# Fitting a minibinder to a methyltransferase

The starting design is a 66-residue, three-helix minibinder set against a type 11 methyltransferase from Acidobacteriota, possibly just one domain of it. The structures and binding effects described here all come from a predictive model, not from experiments.

Target: MWVSVPQLHAPFARYFRRRRFRWLAQIFSIGPQTTILDLGGYEYYWSYLDQRPRVTIVNLDLGGSHTSNFCWLAADARKLPFLDRSFDVVFANSIIEHVGDQESRYRFAREVERVGRSYYIQTPNYWFPFEPHLLTPFIHFFPTRLKKILLRNFTVWGLLVRPTRQGCEEFVRDVRLLNAKELQELFPKARIHRERFLGFTKSLIAVSREQGQEPGM

Starting binder: MPRPLTPAERAFERYKRRFDRALERGAPYAEAIRLLRRLTRIAGDDPSLRARARRSSGQFAEHFFP

Here is the predicted structure of the unmutated complex.
């Protein structure tokens, strides 16, 4: 029989996820009154955080379901329906690589900075040898045309999920990994935190704490 | 104004909830993959649902390889 979520997660995933949320809580001094905007997230991940902050989850899928008390608003992350500085922290986990071309990424970054006093924007590192969306090493280093050909039958994701050829083309077009320089350019005032695994930088996190702001506000 | 969901959209929502609950309860990798494959099949020719299936694949990856 299945047990609670923390007990059923693989020890690897549980360890790194708990470490990530502990760090998040520390750097922003998260407490029950902290307001967080989670762009494209999921309610059940917040169970890793005992502080129980006030989380608003934006469903970035048009036509998505209302499956959660915290996930109500379908929105374009490049033009958010919130006032300036409405949230203490804007959080996004693995979203910016999905928002489109460079102009779309820039618009996303400006909306994050507009809406939040502080932010935490995580994305997979381009230079990590494993492409986490395709579950396959090295594939993201291939030219675009070759990736489109290889996705369905030569990636773990393609073999297991069996996307259509059009789905593969859309994937290569719409999912683009960033390196640290690109993330820094999008968030000039951020510190780029490097999440390490086995000597490699697995993820990049653009972190900014508001100037003159107390942690956990 | 919200329009009624199509049969494909309703099916996608049902399997999306099952997928989310499977991840939440820590279901085995194989169960999560079967649900992803089902979501991808349901999405078929609908570009919006294909985009959602891709996001669900990213969610899967983050869940098992954070």

Helix 1 leans on the target's Tyr44, and helix 2 covers its Leu160 and Val161. Helix 3 makes most of the contacts, including salt bridges to the target's Asp61, Glu170 and Asp174, while the terminal residue reaches its Lys202. Each mutant carries one substitution in the binder and is compared with the incumbent, the best design so far.

## Helices 2 and 3

What does I33M do in helix 2?

Result: The modelled interface deteriorates sharply. Ile33 packs against the target's Leu160, but with methionine the binder cannot be placed reliably. A stiff, branched side chain may suit this spot better than a flexible one.

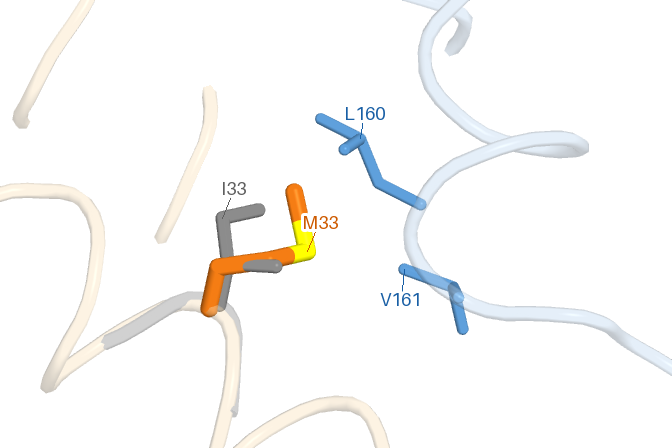
I33M overlaid on the earlier pose, with the old side chain gray, the new one orange and the target's Leu160 and Val161 blue. Each close-up shows one of several predicted models, with close polar atoms joined by dashes; only those that persist from model to model count as bonds in the text.

How does F64W fare in helix 3?

Result: Computed binding drops steeply. Both rings only graze the target near Ala13, but with tryptophan the binder shifts and loses contacts with the target's Leu135, Trp157 and Val161. The larger ring probably fits poorly.

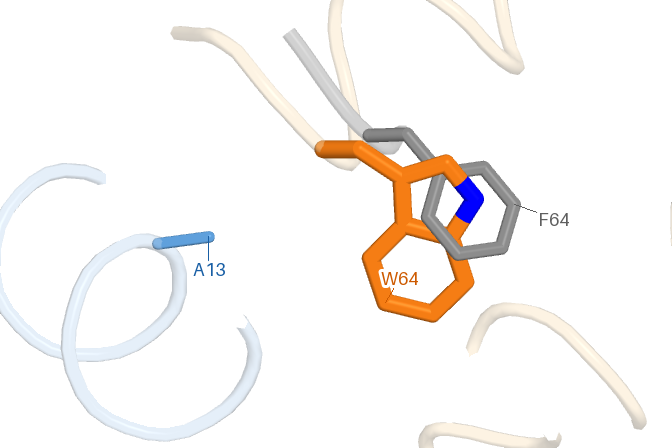
F64W beside the target's Ala13.

What about A61L, one turn earlier?

Result: This mutant is predicted to bind far more weakly. Leucine presses on the target's His133 and Leu135, which alanine only brushes. The pose moves and the binder's Phe60 leaves Leu135, suggesting that space here is tight.

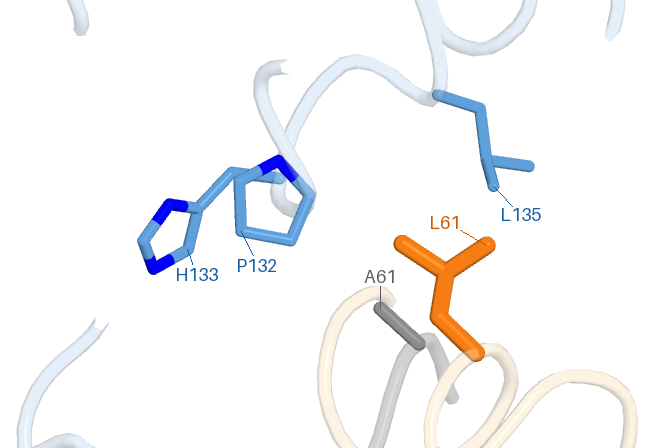
A61L with the target's Pro132, His133 and Leu135.

## Around the target's Tyr42

What follows from E24D in helix 1?

Result: The modelled interface improves, and this mutant becomes the incumbent. Glutamate rests on the target's Tyr44, whereas aspartate lies against Tyr42 and Glu43 and hydrogen-bonds to the backbone of Glu43 and Tyr44. The binder's Asp20 also gains a bond to Tyr42. The shorter side chain seems to seat the helix better, despite Glu43's like charge.

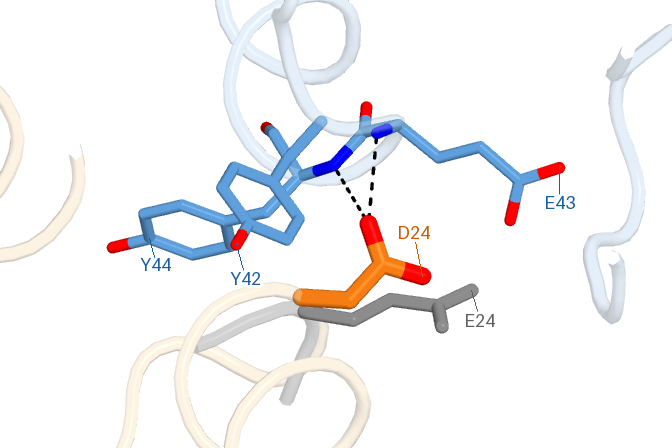
E24D with the target's Tyr42, Glu43 and Tyr44, the old binder overlaid on the new pose.

How does Q59E play out in helix 3?

Result: It is expected to reduce affinity greatly. Glutamate keeps glutamine's packing and hydrogen bond with the target's Tyr42, yet the binder's Asp24 loses its contact with that ring. The local contacts offer little explanation, though added charge near acidic residues may be costly.

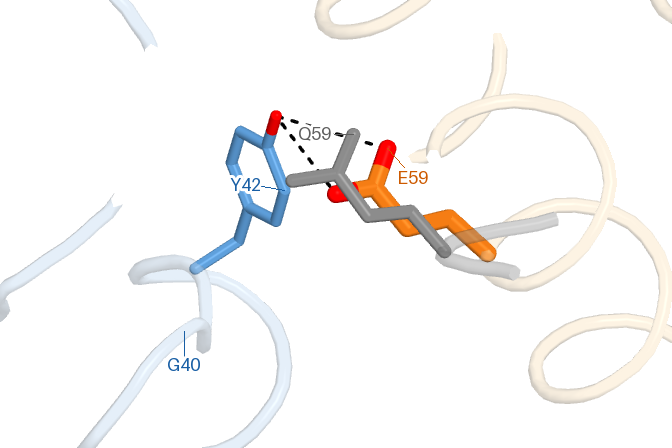
Q59E near the target's Gly40 and Tyr42.

## The C-terminus and helix 3

What happens with P66D at the binder's tip?

Result: Computed binding goes down heavily. Aspartate trades proline's packing on the target's Ala13 and Arg17 for salt bridges to Arg20 and Lys202. The pose shifts, pulling the binder's Asp20 and Asp24 off Tyr42, and the new charge pairs apparently cannot compensate.

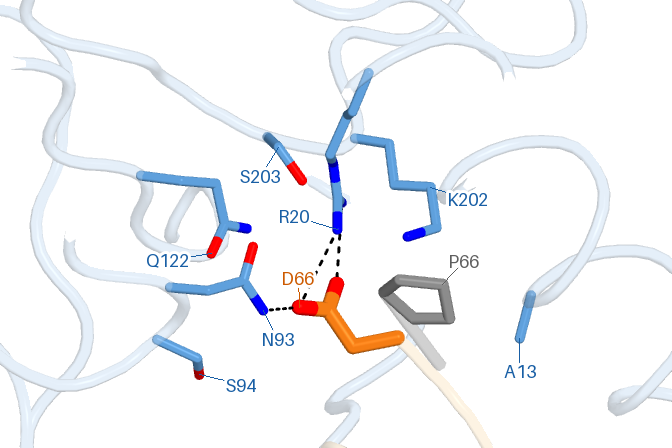
P66D among the target's Ala13, Arg20, Asn93 and Lys202.

And the charge reversal R50E?

Result: The modelled interface deteriorates badly. Arginine forms a salt bridge with the target's Glu170. Glutamate touches Gly167 but puts like charges together, so attraction presumably turns into repulsion.

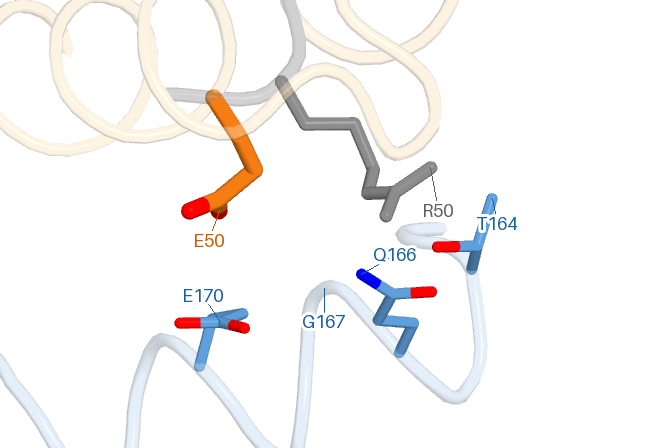
R50E facing the target's Gln166, Gly167 and Glu170.

Where does R55H lead?

Result: Much weaker binding is predicted. Arg55 only skims the target's Leu60 and Asp61, and histidine makes no lasting contact. The binder shifts and its Lys16 loses a salt bridge to Asp61, so arginine's reach and charge may matter more than its light contact suggests.

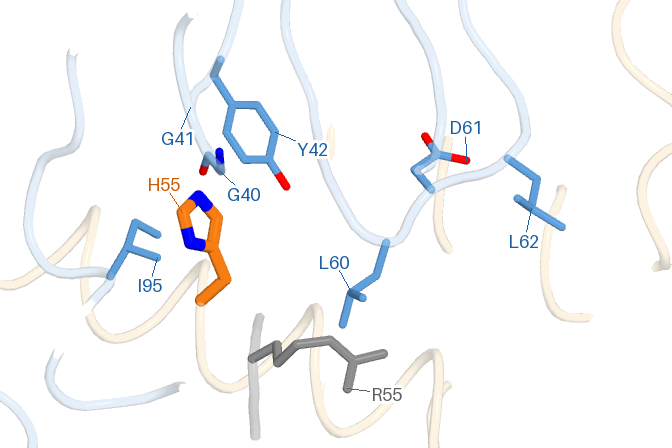
R55H near the target's Tyr42, Leu60 and Asp61.

What is the effect of F65M?

Result: Computed binding falls a long way. Phenylalanine nestles among the target's His9, Phe130 and Leu135. Methionine keeps only Phe130 of these, adding Pro132 as the pose moves. A broad ring likely fills this site better.

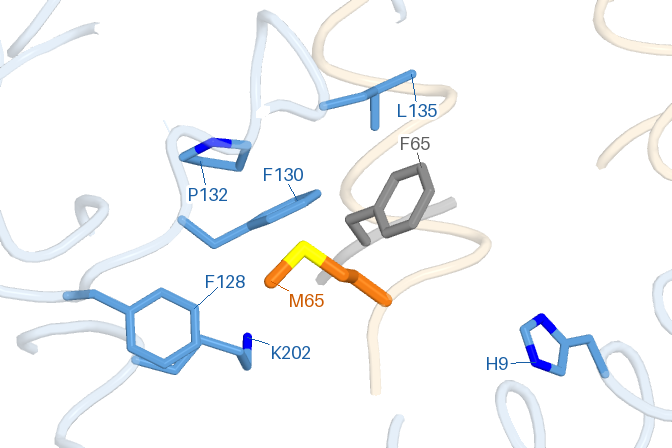
F65M with the target's His9, Phe130, Pro132 and Leu135.

## Helix 1 and the target's Asp61 loop

How does the design respond to R25L?

Result: The substitution is expected to reduce affinity. Arginine makes glancing contact with the target's Tyr44, leucine has no stable partner, and the binder's Lys16 stops packing on Asp61. These small changes leave the cause unclear.

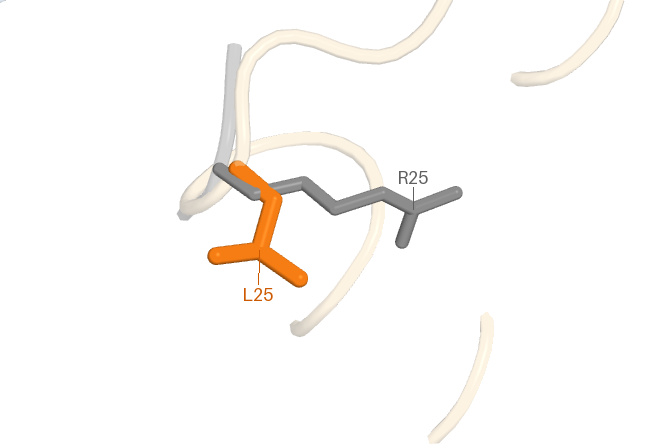
R25L, the old binder overlaid on the new pose, with no target residue near enough to draw.

What does E13Q bring?

Result: Computed binding goes down. Glutamate just reaches the target's Gly63, while glutamine holds no contact. The salt bridge from the binder's Lys16 to the target's Asp61 also disappears, so the effect may be indirect.

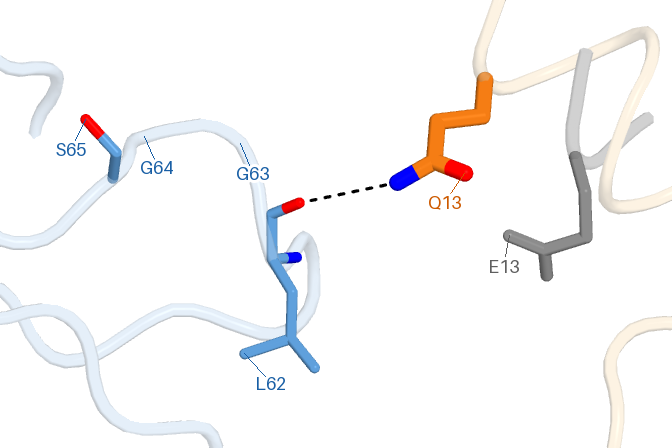
E13Q beside the target's Leu62, Gly63, Gly64 and Ser65.

What about R52Q, which faces this loop from helix 3?

Result: The mutant is predicted to bind much more weakly. Arg52 packs against the target's Asp61 and pairs with its charge. Neutral glutamine cannot form that salt bridge and no dependable pose emerges, suggesting that the pair anchors the binder.

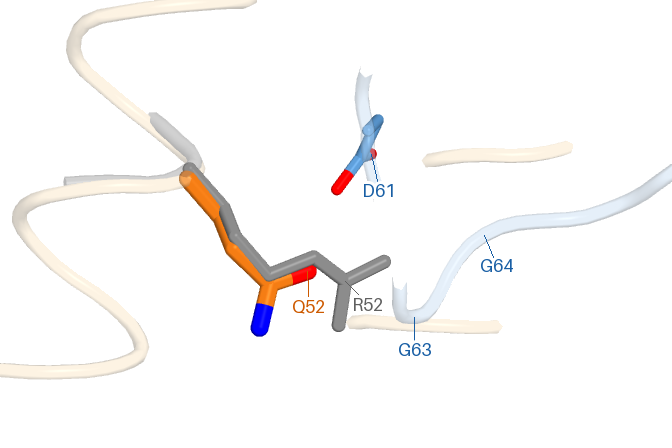
R52Q overlaid on the earlier pose, with the target's Asp61, Gly63 and Gly64.

Back in helix 1, how does D20R do?

Result: The modelled interface deteriorates. The binder's Asp20 touches and hydrogen-bonds to the target's Tyr42. Arginine lies against Trp72 instead, and the binder's Asp24 also leaves Tyr42. A short hydrogen-bond acceptor seems the better match.

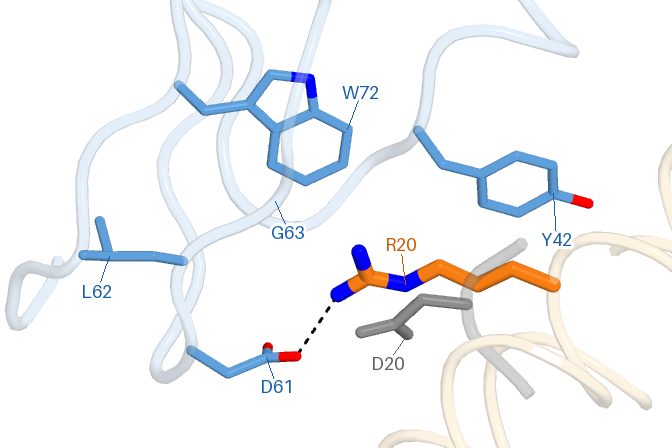
D20R with the target's Tyr42, Asp61 and Trp72.

## The binder's tip and helix 2

What does P66I make of the terminal position?

Result: This mutant is predicted to bind more tightly and takes over as incumbent, with E24D retained. Isoleucine leaves proline's partners, the target's Ala13 and Arg17, to pack among Ser94, Pro124, Pro132 and His133. Its backbone bonds to the target's Arg20 as well as Lys202. Filling this partly nonpolar pocket plausibly outweighs the binder's Asp20 losing Tyr42.

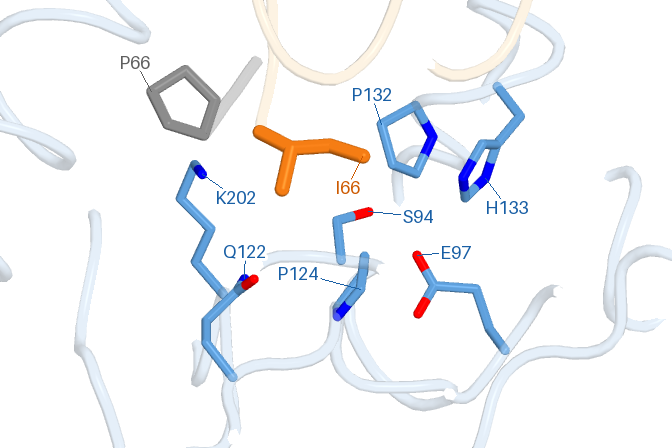
P66I among the target's Ser94, Pro124, Pro132, His133 and Lys202.

What comes of Y29F in helix 2?

Result: Computed binding goes up, and the substitution joins the incumbent. Tyrosine packs only on the target's Leu160, while phenylalanine also reaches Val5, Pro6 and Leu135. Shedding the hydroxyl probably lets the ring settle into this hydrophobic patch.

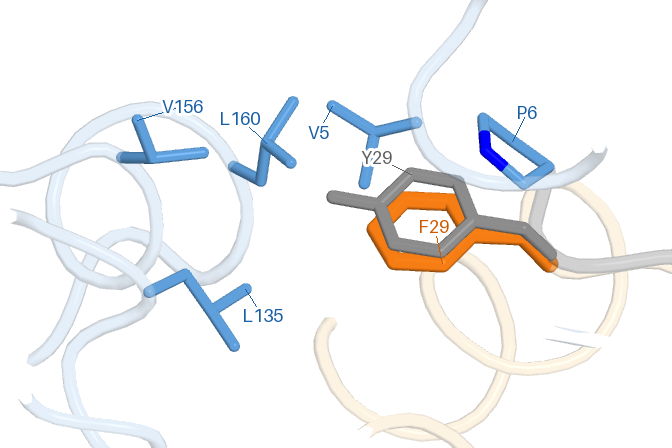
Y29F with the target's Val5, Pro6, Leu135 and Leu160.

How does I66D behave on this background?

Result: A large loss of affinity is expected. Aspartate again forms salt bridges with the target's Arg20 and Lys202, but isoleucine's pocket contacts vanish and the binder's Phe29 leaves Leu135. Across proline, isoleucine and aspartate, nonpolar packing appears to count for more than charge pairing.

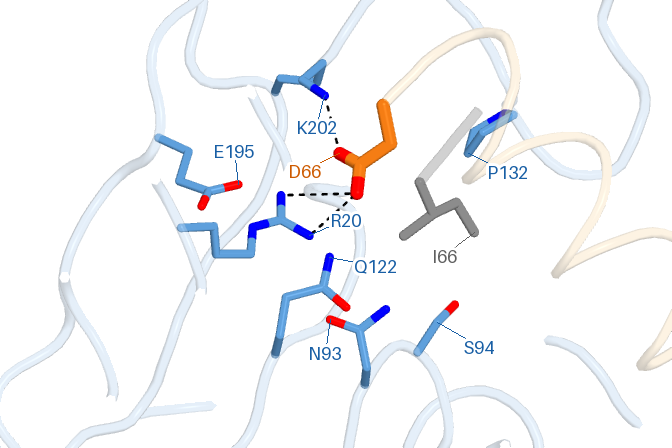
I66D near the target's Arg20, Ser94, Pro132 and Lys202.

## What this target wants

The best design carries E24D + Y29F + P66I. Its modelled interface is confidently placed and far better than the starting one.

Final binder: MPRPLTPAERAFERYKRRFDRALDRGAPFAEAIRLLRRLTRIAGDDPSLRARARRSSGQFAEHFFI

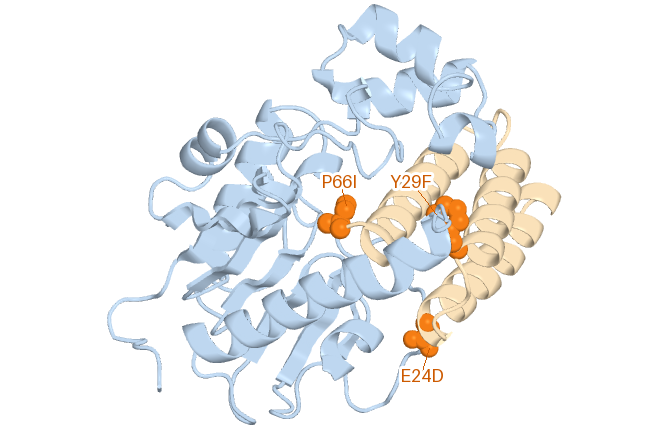
The final complex, target pale blue and binder pale orange, with side chains that differ from the start as orange spheres.

The predictions favor well-fitted nonpolar side chains on the binder: Phe29 and Ile33 against the target's Leu160, Phe65 beside Phe130 and Leu135, and Ile66 in the pocket by Pro124 and Pro132. They also favor arginines at binder positions 50, 52 and 55, facing the target's Glu170 and Asp61. Around the target's Tyr42 and Tyr44, they prefer the binder's short Asp20 and Asp24 and its neutral Gln59.

The changes to avoid in the binder, by the same predictions, are extra bulk at 61 or 64, methionine at 33 or 65, an acid at 50, 59 or 66, and loss of charge at the peripheral Glu13 or Arg25.